Mutating a nanobody against a PTS EIIA domain

The target is a PTS EIIA type-1 domain-containing protein from Olsenella, possibly a single domain of it.

Target sequence: MFTGAQRAEEPDPLQILSPATGRVVRMADIPNPVFSEGMMGVSVGVWPDDDEVRCPVDGTVTVAMPHAYGISTSGGVEVIVHVGVDTVEMRGEGFDVRVAKGRRVLAGQTLVRVDRGKVAQAGYPDVVILAVSNTDELISSGRAVREVAPAQVTAGDVLMEVTL

Its site is a hydrophobic surface formed by P33, V34, F35, M39, M40, V63, M65, A68, I80 and V88, alongside H67, H82 and the acidic E37, D86 and E89.

Starting nanobody, numbered sequentially along the chain: QVQLVESGGGSVQPGESLRLSCQASGRLDSFVAVAWYRQAPGKQRELVARITSGGSIKYGDSAWGRFTISRDNTRNTVYLQMTSLNVEDTAVYYCNGAPILSKVELLIRSYWGRGTQVTVSS

Backbone model:
């Protein structure tokens, strides 16, 4: 005998937090075509107001270069935080790295402190880029990836979501 | 190693035209996009025009319908046709190439030419 309605439990969306405080840049306007053309998945940029770049999700660090960080969540979402454009050419100058590959990290934890004065002096944009690098895999498994941010964010505001 | 070599710069008078060329040492279709940027003295580098491997084109504000970007895959060359030049167009023009990358390596960089000078003066 059936006495009530049962519905499938809908999992909460994964909220991916802004790694920086500042003005949001939509994917198409990111000043690097690898990101703006979607080669690294759904992406969004933040022009930073300060030098702190924070981890956007709970997870494990899969890549830690001075200017680029990969984090894998327990749910199989792969996230990139890329600091600036062409900043690999700075060879770590101005980047005070606070994490290492293989370490567990929490959302809001500092990844790197960036001397934005040195980035500007070197002639590179300091935009902080957030990307879901396995977007195609997630979409193929029935999930959605979307940007949800307003025009301005504080680090820790929701910037992107992954949903069923 | 990929090299990008700009040519076609020079000195011209206001109202004249120039055609810039950017030749890649490798296959041009190995790039997601190729773009022209410029930098005038004391100013930030700005996008002039970008063309993707699929043929999509974006123009910067400074181009104002006066400039046309095109690509020739058989010559591995991207062109910037500049018309109705004025003194504000005086700058070093740089070719930039963004390669097609492996997503798993997270090594994201672009390649820059050394630049070609364009000077517009009477």
């Amino acid at each position: 005998m059936f006495t009530g309605a049962q519905r499938a439990e809908e999992p909460d969306p994964l909220q991916i937090l802004s790694p920086a405080t500042g003005r949001v840049v939509r994917m198409a306007d990111i000043p690097n075509p690898v990101f703006s053309e979607g080669m690294m998945g759904v992406s969004v940029g933040v022009w930073p107001d300060d030098d702190e770049v924070r981890c956007p999700v709970d997870g494990t660090v899969t890549v830690a270069m001075p200017h680029a960080y990969g984090i894998s969540t327990s749910g199989g979402v792969e996230v990139i935080v890329h600091v600036g454009v062409d900043t690999v050419e700075m060879r770590g100058e101005g980047f005070d790295v606070r994490v290492a590959k293989g370490r567990r990290v929490l959302a809001g934890q500092t990844l790197v402190r960036v001397d934005r004065g040195k980035v500007a002096q070197a002639g590179y944009p300091d935009v902080v880029i957030l990307a879901v690098s396995n977007t195609d895999e997630l979409i193929s498994s029935g999930r959605a990836v979307r940007e949800v941010a307003p025009a301005q964010v504080t680090a820790g505001d929701v910037l992107m979501e992954v949903t069923l | 190693q990929v090299q990008l070599v700009e040519s076609g710069g020079g000195s011209v008078q206001p109202g004249e035209s120039l055609r810039l060329s950017c030749q890649a040492s490798g296959r041009l279709d190995s790039f997601v996009a190729v773009a022209w940027y410029r930098q005038a003295p004391g100013k930030q580098r700005e996008l002039v025009a970008r063309i993707t491997s699929g043929g999509s084109i974006k123009y910067g504000d400074s181009a104002w319908g006066r400039f046309t970007i095109s690509r020739d895959n058989t010559r591995n060359t991207v062109y910037l046709q500049m018309t109705s030049l004025n003194v504000e167009d005086t700058a070093v023009y740089y070719c930039n190439g963004a390669p097609i990358l492996s997503k798993v390596e997270l090594l994201i960089r672009s390649y820059w030419g050394r630049g070609t000078q364009v000077t517009v003066s009477s």

Every structure and outcome here comes from computational prediction, and none from an experiment. Each round mutates the running best, initially this nanobody, and is compared with it.

Round 1. What does A33S do in the binder's CDR1? Result: predicted binding is about the same, and the mutation is not kept. Alanine rests against target P33, whereas the more polar serine only grazes P33 and E37. The pose shifts, with binder V32 and T52 losing contacts and framework Y37 and Q44 gaining them.

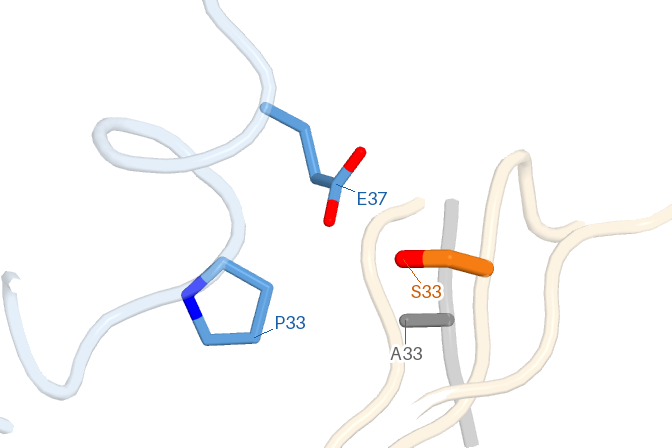
A33S near target P33 and E37, with the old side chain gray, the new one orange and target residues blue. Each close-up shows one of several predicted models, with close polar atoms joined by dashes; a bond that most other predictions lack is treated as absent in the text.

Round 2. How does V32A+S110T, in CDR1 and CDR3, fare? Result: predicted affinity decreases, so the pair is dropped. Binder V32 lies against target P33, E37 and M39, while S110 hydrogen-bonds to target D86 through both backbone and side chain. The mutant has no reliable pose, and either change could be responsible.

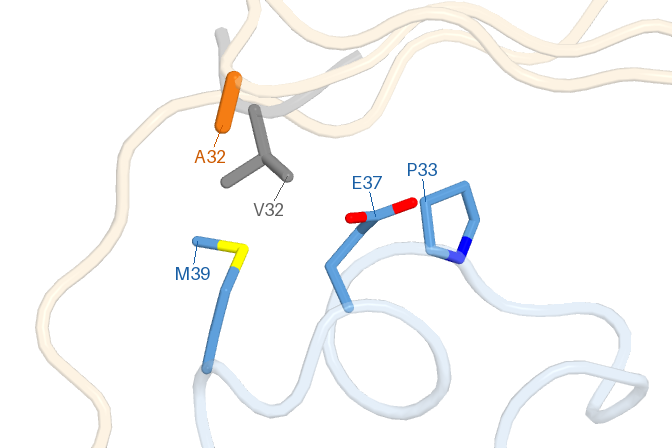
V32A beside target P33, E37 and M39.

Round 3. What about S110T alone? Result: the predicted effect is negative, and serine stays. Threonine retains the hydroxyl that could bond to target D86 but adds a methyl group. With no trustworthy pose, the contacts cannot explain the loss.

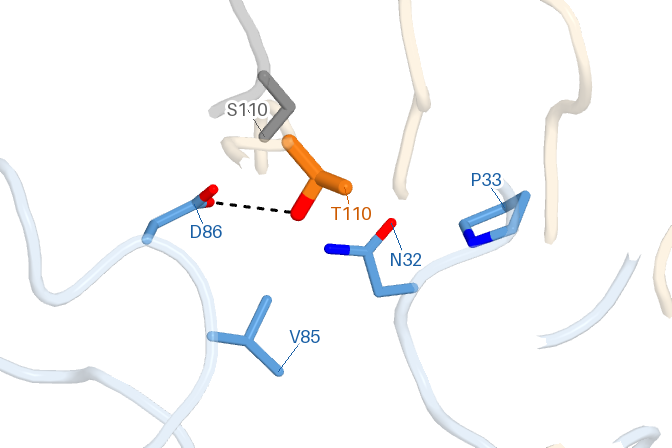
S110T with target N32, P33, V85 and D86.

Round 4. What happens with T52L+S110T? Result: predicted binding is weaker, and neither is kept. In CDR2, binder T52 touches target E37, and leucine would offer a larger, nonpolar surface there. The pose is uncertain, and since S110T loses on its own, this says little about leucine.

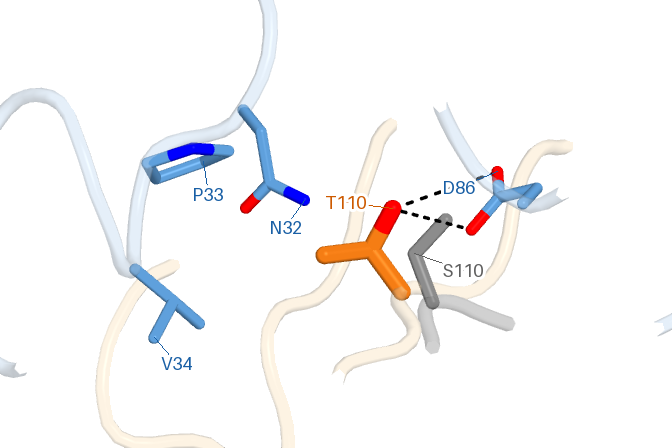
S110T with target N32, P33, V34 and D86.

Round 5. How does L101F affect CDR3? Result: it is expected to reduce affinity and is discarded. Binder L101 has no consistent target contact, and the mutant cannot be placed reliably. The aromatic ring might disturb the loop's shape.

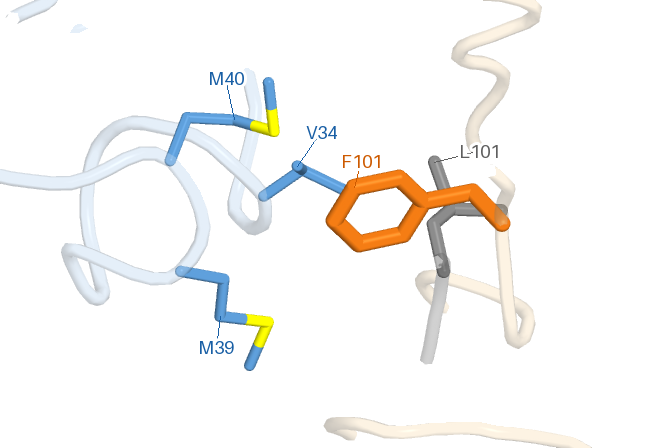
L101F near target V34, M39 and M40.

Round 6. What follows from L106F, further along CDR3? Result: predicted affinity decreases, so leucine remains. Binder L106 nestles against V63 and I80 on the target's strands. A rigid ring may fit that surface poorly, though the mutant gives no dependable pose to check.

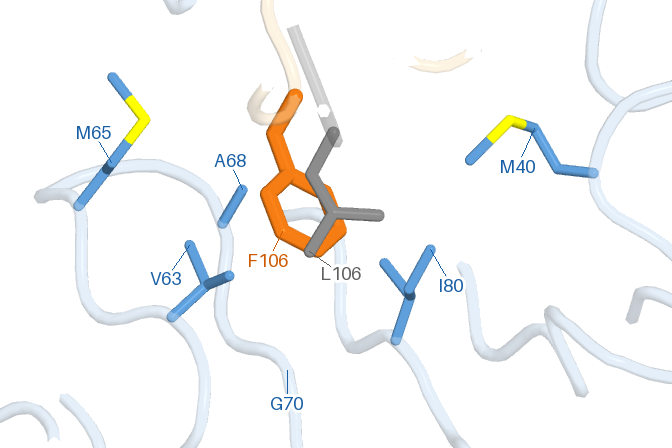
L106F among target M40, V63, M65, A68, G70 and I80.

Round 7. What does the CDR3 isomer swap I108L do? Result: predicted binding is weaker, and isoleucine is retained. Binder I108 sits among target V34, F35, M40 and H82. Leucine leaves the pose uncertain despite its equal size, suggesting that where the side chain branches matters.

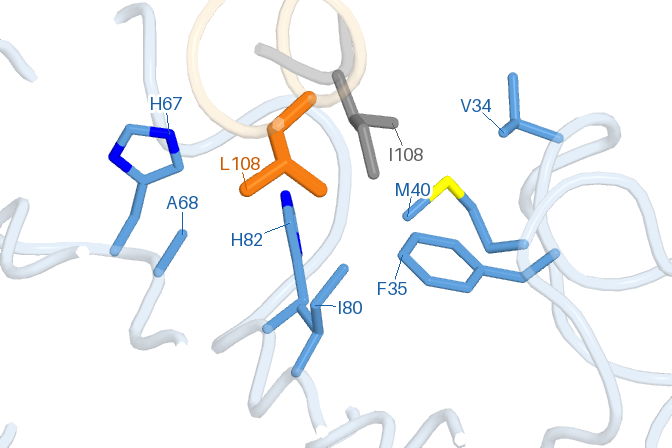
I108L among target V34, F35, M40, H67, A68, I80 and H82.

Round 8. How does V32I fare in CDR1? Result: the predicted effect is negative, and valine stays. Isoleucine adds one carbon where the binder meets target P33, E37 and M39. Space may be limited, but no reliable pose emerges to show it.

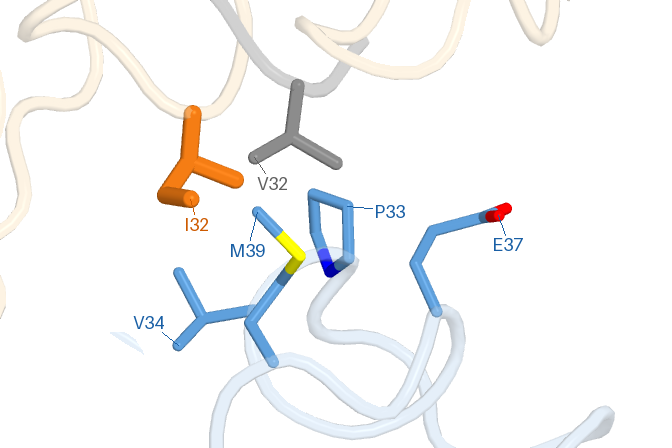
V32I beside target P33, V34, E37 and M39.

Round 9. What about L106V+I108V in CDR3? Result: the pair is expected to reduce affinity and is set aside. Both binder side chains shorten, plausibly leaving gaps against target V63, I80, V34 and F35. The pose is unresolved, and the two effects cannot be separated.

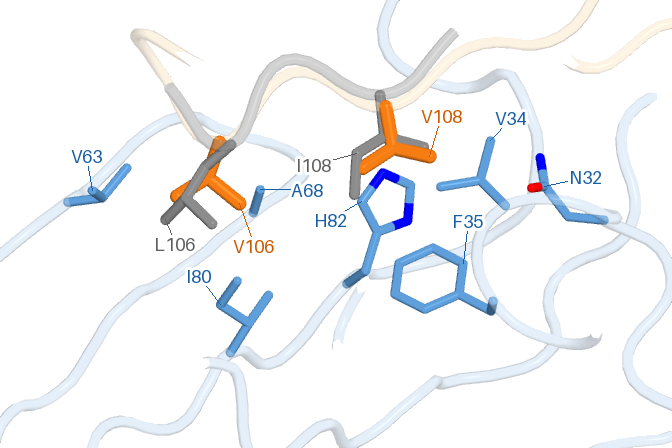
L106V+I108V with target N32, V34, F35, V63, A68, I80 and H82.

Round 10. What does L107I do between those positions? Result: predicted affinity increases, making this the running best. Leucine lies against target M65, while isoleucine only brushes target V88. Elsewhere, binder R50 gains a salt bridge with target E37, and binder R109 meets target E89. The benefit may therefore be indirect, with branching near the backbone changing how the loop sits.

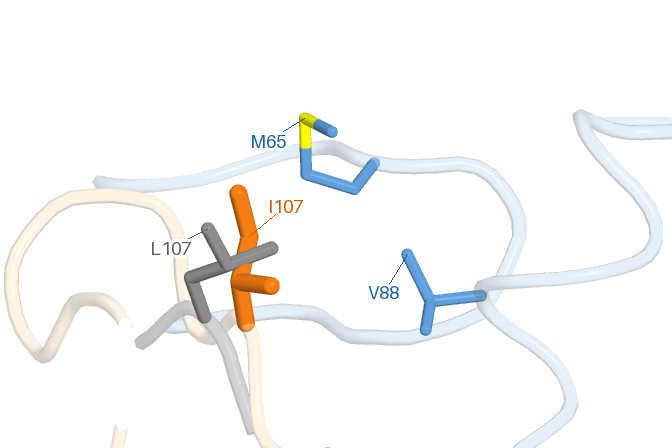
L107I near target M65 and V88.

Round 11. How does A33S behave in this background? Result: predicted binding is far weaker, so it is not adopted. Alanine's contact with target P33 gives way to an uncertain pose. The contrast with round 1 suggests that this mutation depends on the surrounding sequence.

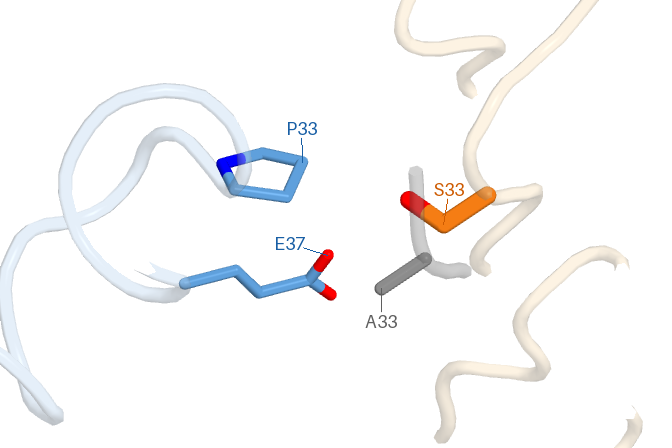
A33S near target P33 and E37.

Round 12. What comes of P99M in CDR3? Result: the predicted effect is positive, and it joins the running best. Proline just grazes target V34, and methionine makes no lasting target contact. Contacts do not explain the gain, though removing proline's ring might let the loop relax.

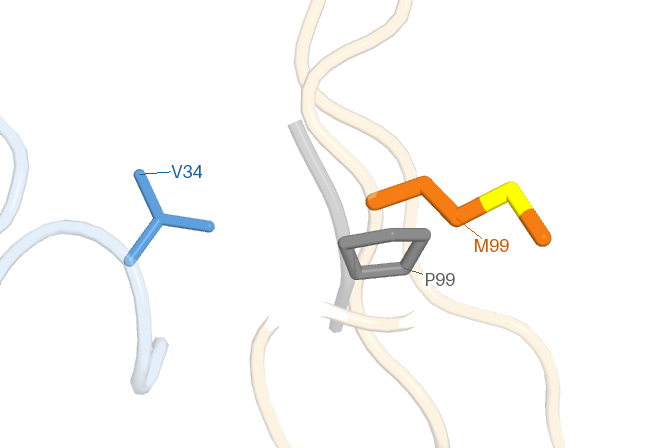
P99M near target V34.

Round 13. What does K103R change in CDR3? Result: it is expected to enhance affinity and is carried forward. Lysine leans on target M40, whereas arginine hydrogen-bonds to the backbone of target M39. Its guanidinium group suits a backbone carbonyl, which may account for the gain.

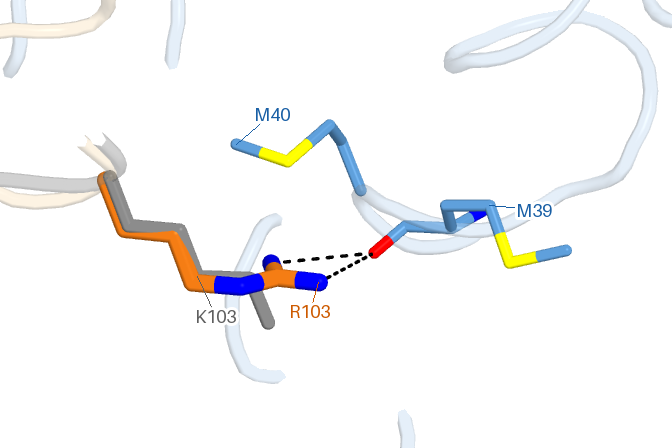
K103R beside target M39 and M40.

Round 14. How does A33S+S110T fare? Result: predicted binding is stronger, and both enter the running best. Binder S33 keeps the contact with target P33, and T110 preserves both hydrogen bonds to target D86. In CDR2, R50 gains packing against target E37 and T52 against target M39. Meanwhile, binder V32 loses contact with target V34, and R103 loses its hydrogen bond. Neither mutation helped alone in earlier backgrounds, so the gain could reflect their pairing or the changes made since.

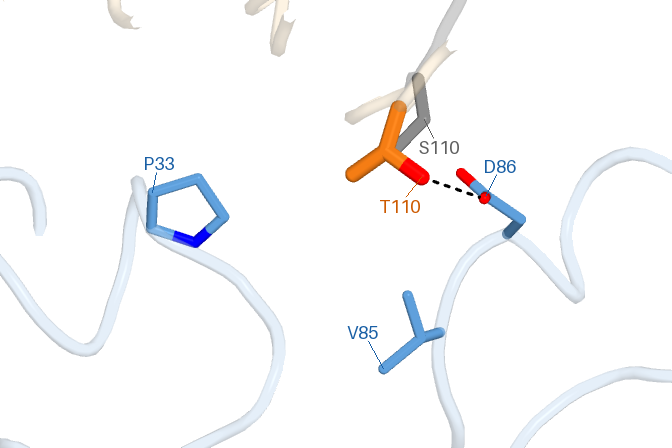
S110T with target P33, V85 and D86.

Round 15. What does T52L do by itself? Result: predicted affinity increases, and leucine is kept. Both the old and new binder residues touch target E37 and M39. Leucine probably covers methionine and the carbon stem of glutamate better. Its loss in round 4 came with another mutation in a different background.

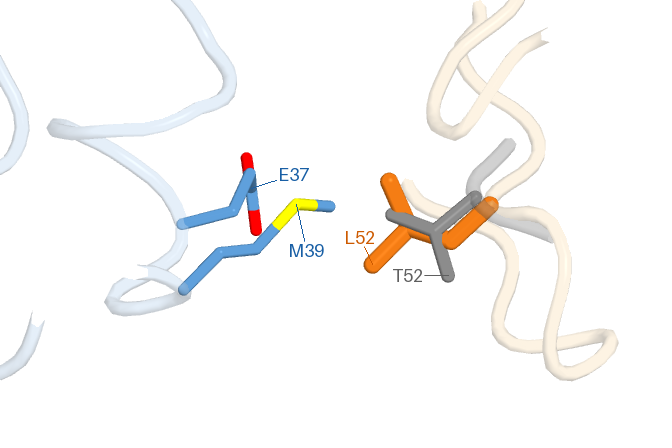
T52L against target E37 and M39.

Round 16. What happens with S33K in CDR1? Result: the predicted effect is strongly negative, so serine stays. Lysine still touches target P33, and binder T110 gains packing against target D86. However, binder R50 loses contact with target P33, and binder I100 and I108 both lose target M40. The long, charged side chain may unsettle its neighbors.

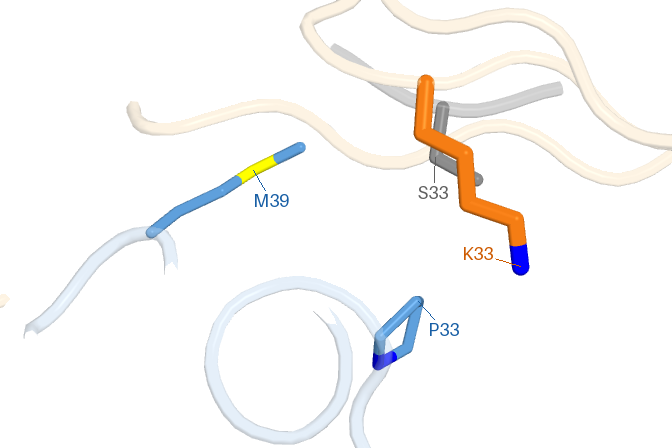
S33K near target P33 and M39.

The best design overall comes from round 15 and carries A33S+T52L+P99M+K103R+L107I+S110T. Its interface is confidently modelled, and its predicted binding is far stronger than the starting nanobody's.

Final sequence: QVQLVESGGGSVQPGESLRLSCQASGRLDSFVSVAWYRQAPGKQRELVARILSGGSIKYGDSAWGRFTISRDNTRNTVYLQMTSLNVEDTAVYYCNGAMILSRVELIIRTYWGRGTQVTVSS

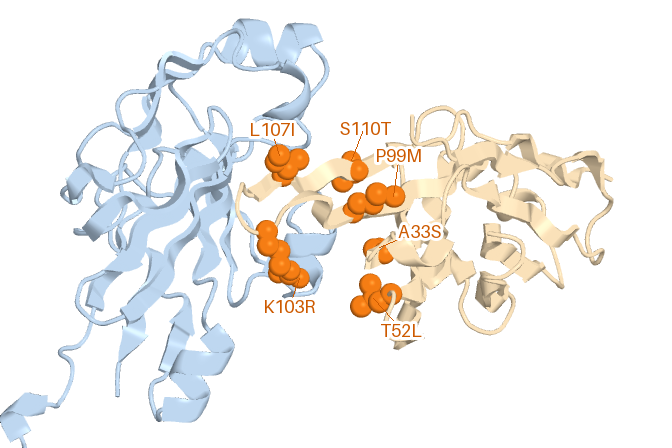
The whole final complex, with the target pale blue, the binder pale orange and side chains that differ from the start as orange spheres.

What does this target want from a binder? The predictions favor an aliphatic CDR3 core: L106 against target V63, A68 and I80, I108 against target V34, F35 and M40, and I107 against target V88. Binder I100 adds cover over target V34 and M40, and the backbone of L106 hydrogen-bonds to target H67.

Around that core, they favor positive charges and hydrogen bonds facing the acids. Binder R50 and K58 form salt bridges with target E37, binder R109 pairs with target D86 and E89, and a small hydroxyl residue at binder position 110 bonds to D86. Binder V32 and L52 suit target M39, while small residues at binder positions 33 and 98 suit target P33. Methionine at 99 and arginine at 103 are also favored, although neither has a steady target contact in the final model.

The predictions argue against phenylalanine at binder positions 101 or 106, leucine at 108, shortening 106 and 108 together, isoleucine at 32 and lysine at 33. They favor A33S and S110T only as a pair in the improved background, so even a small mutation needs judging in the sequence that will carry it.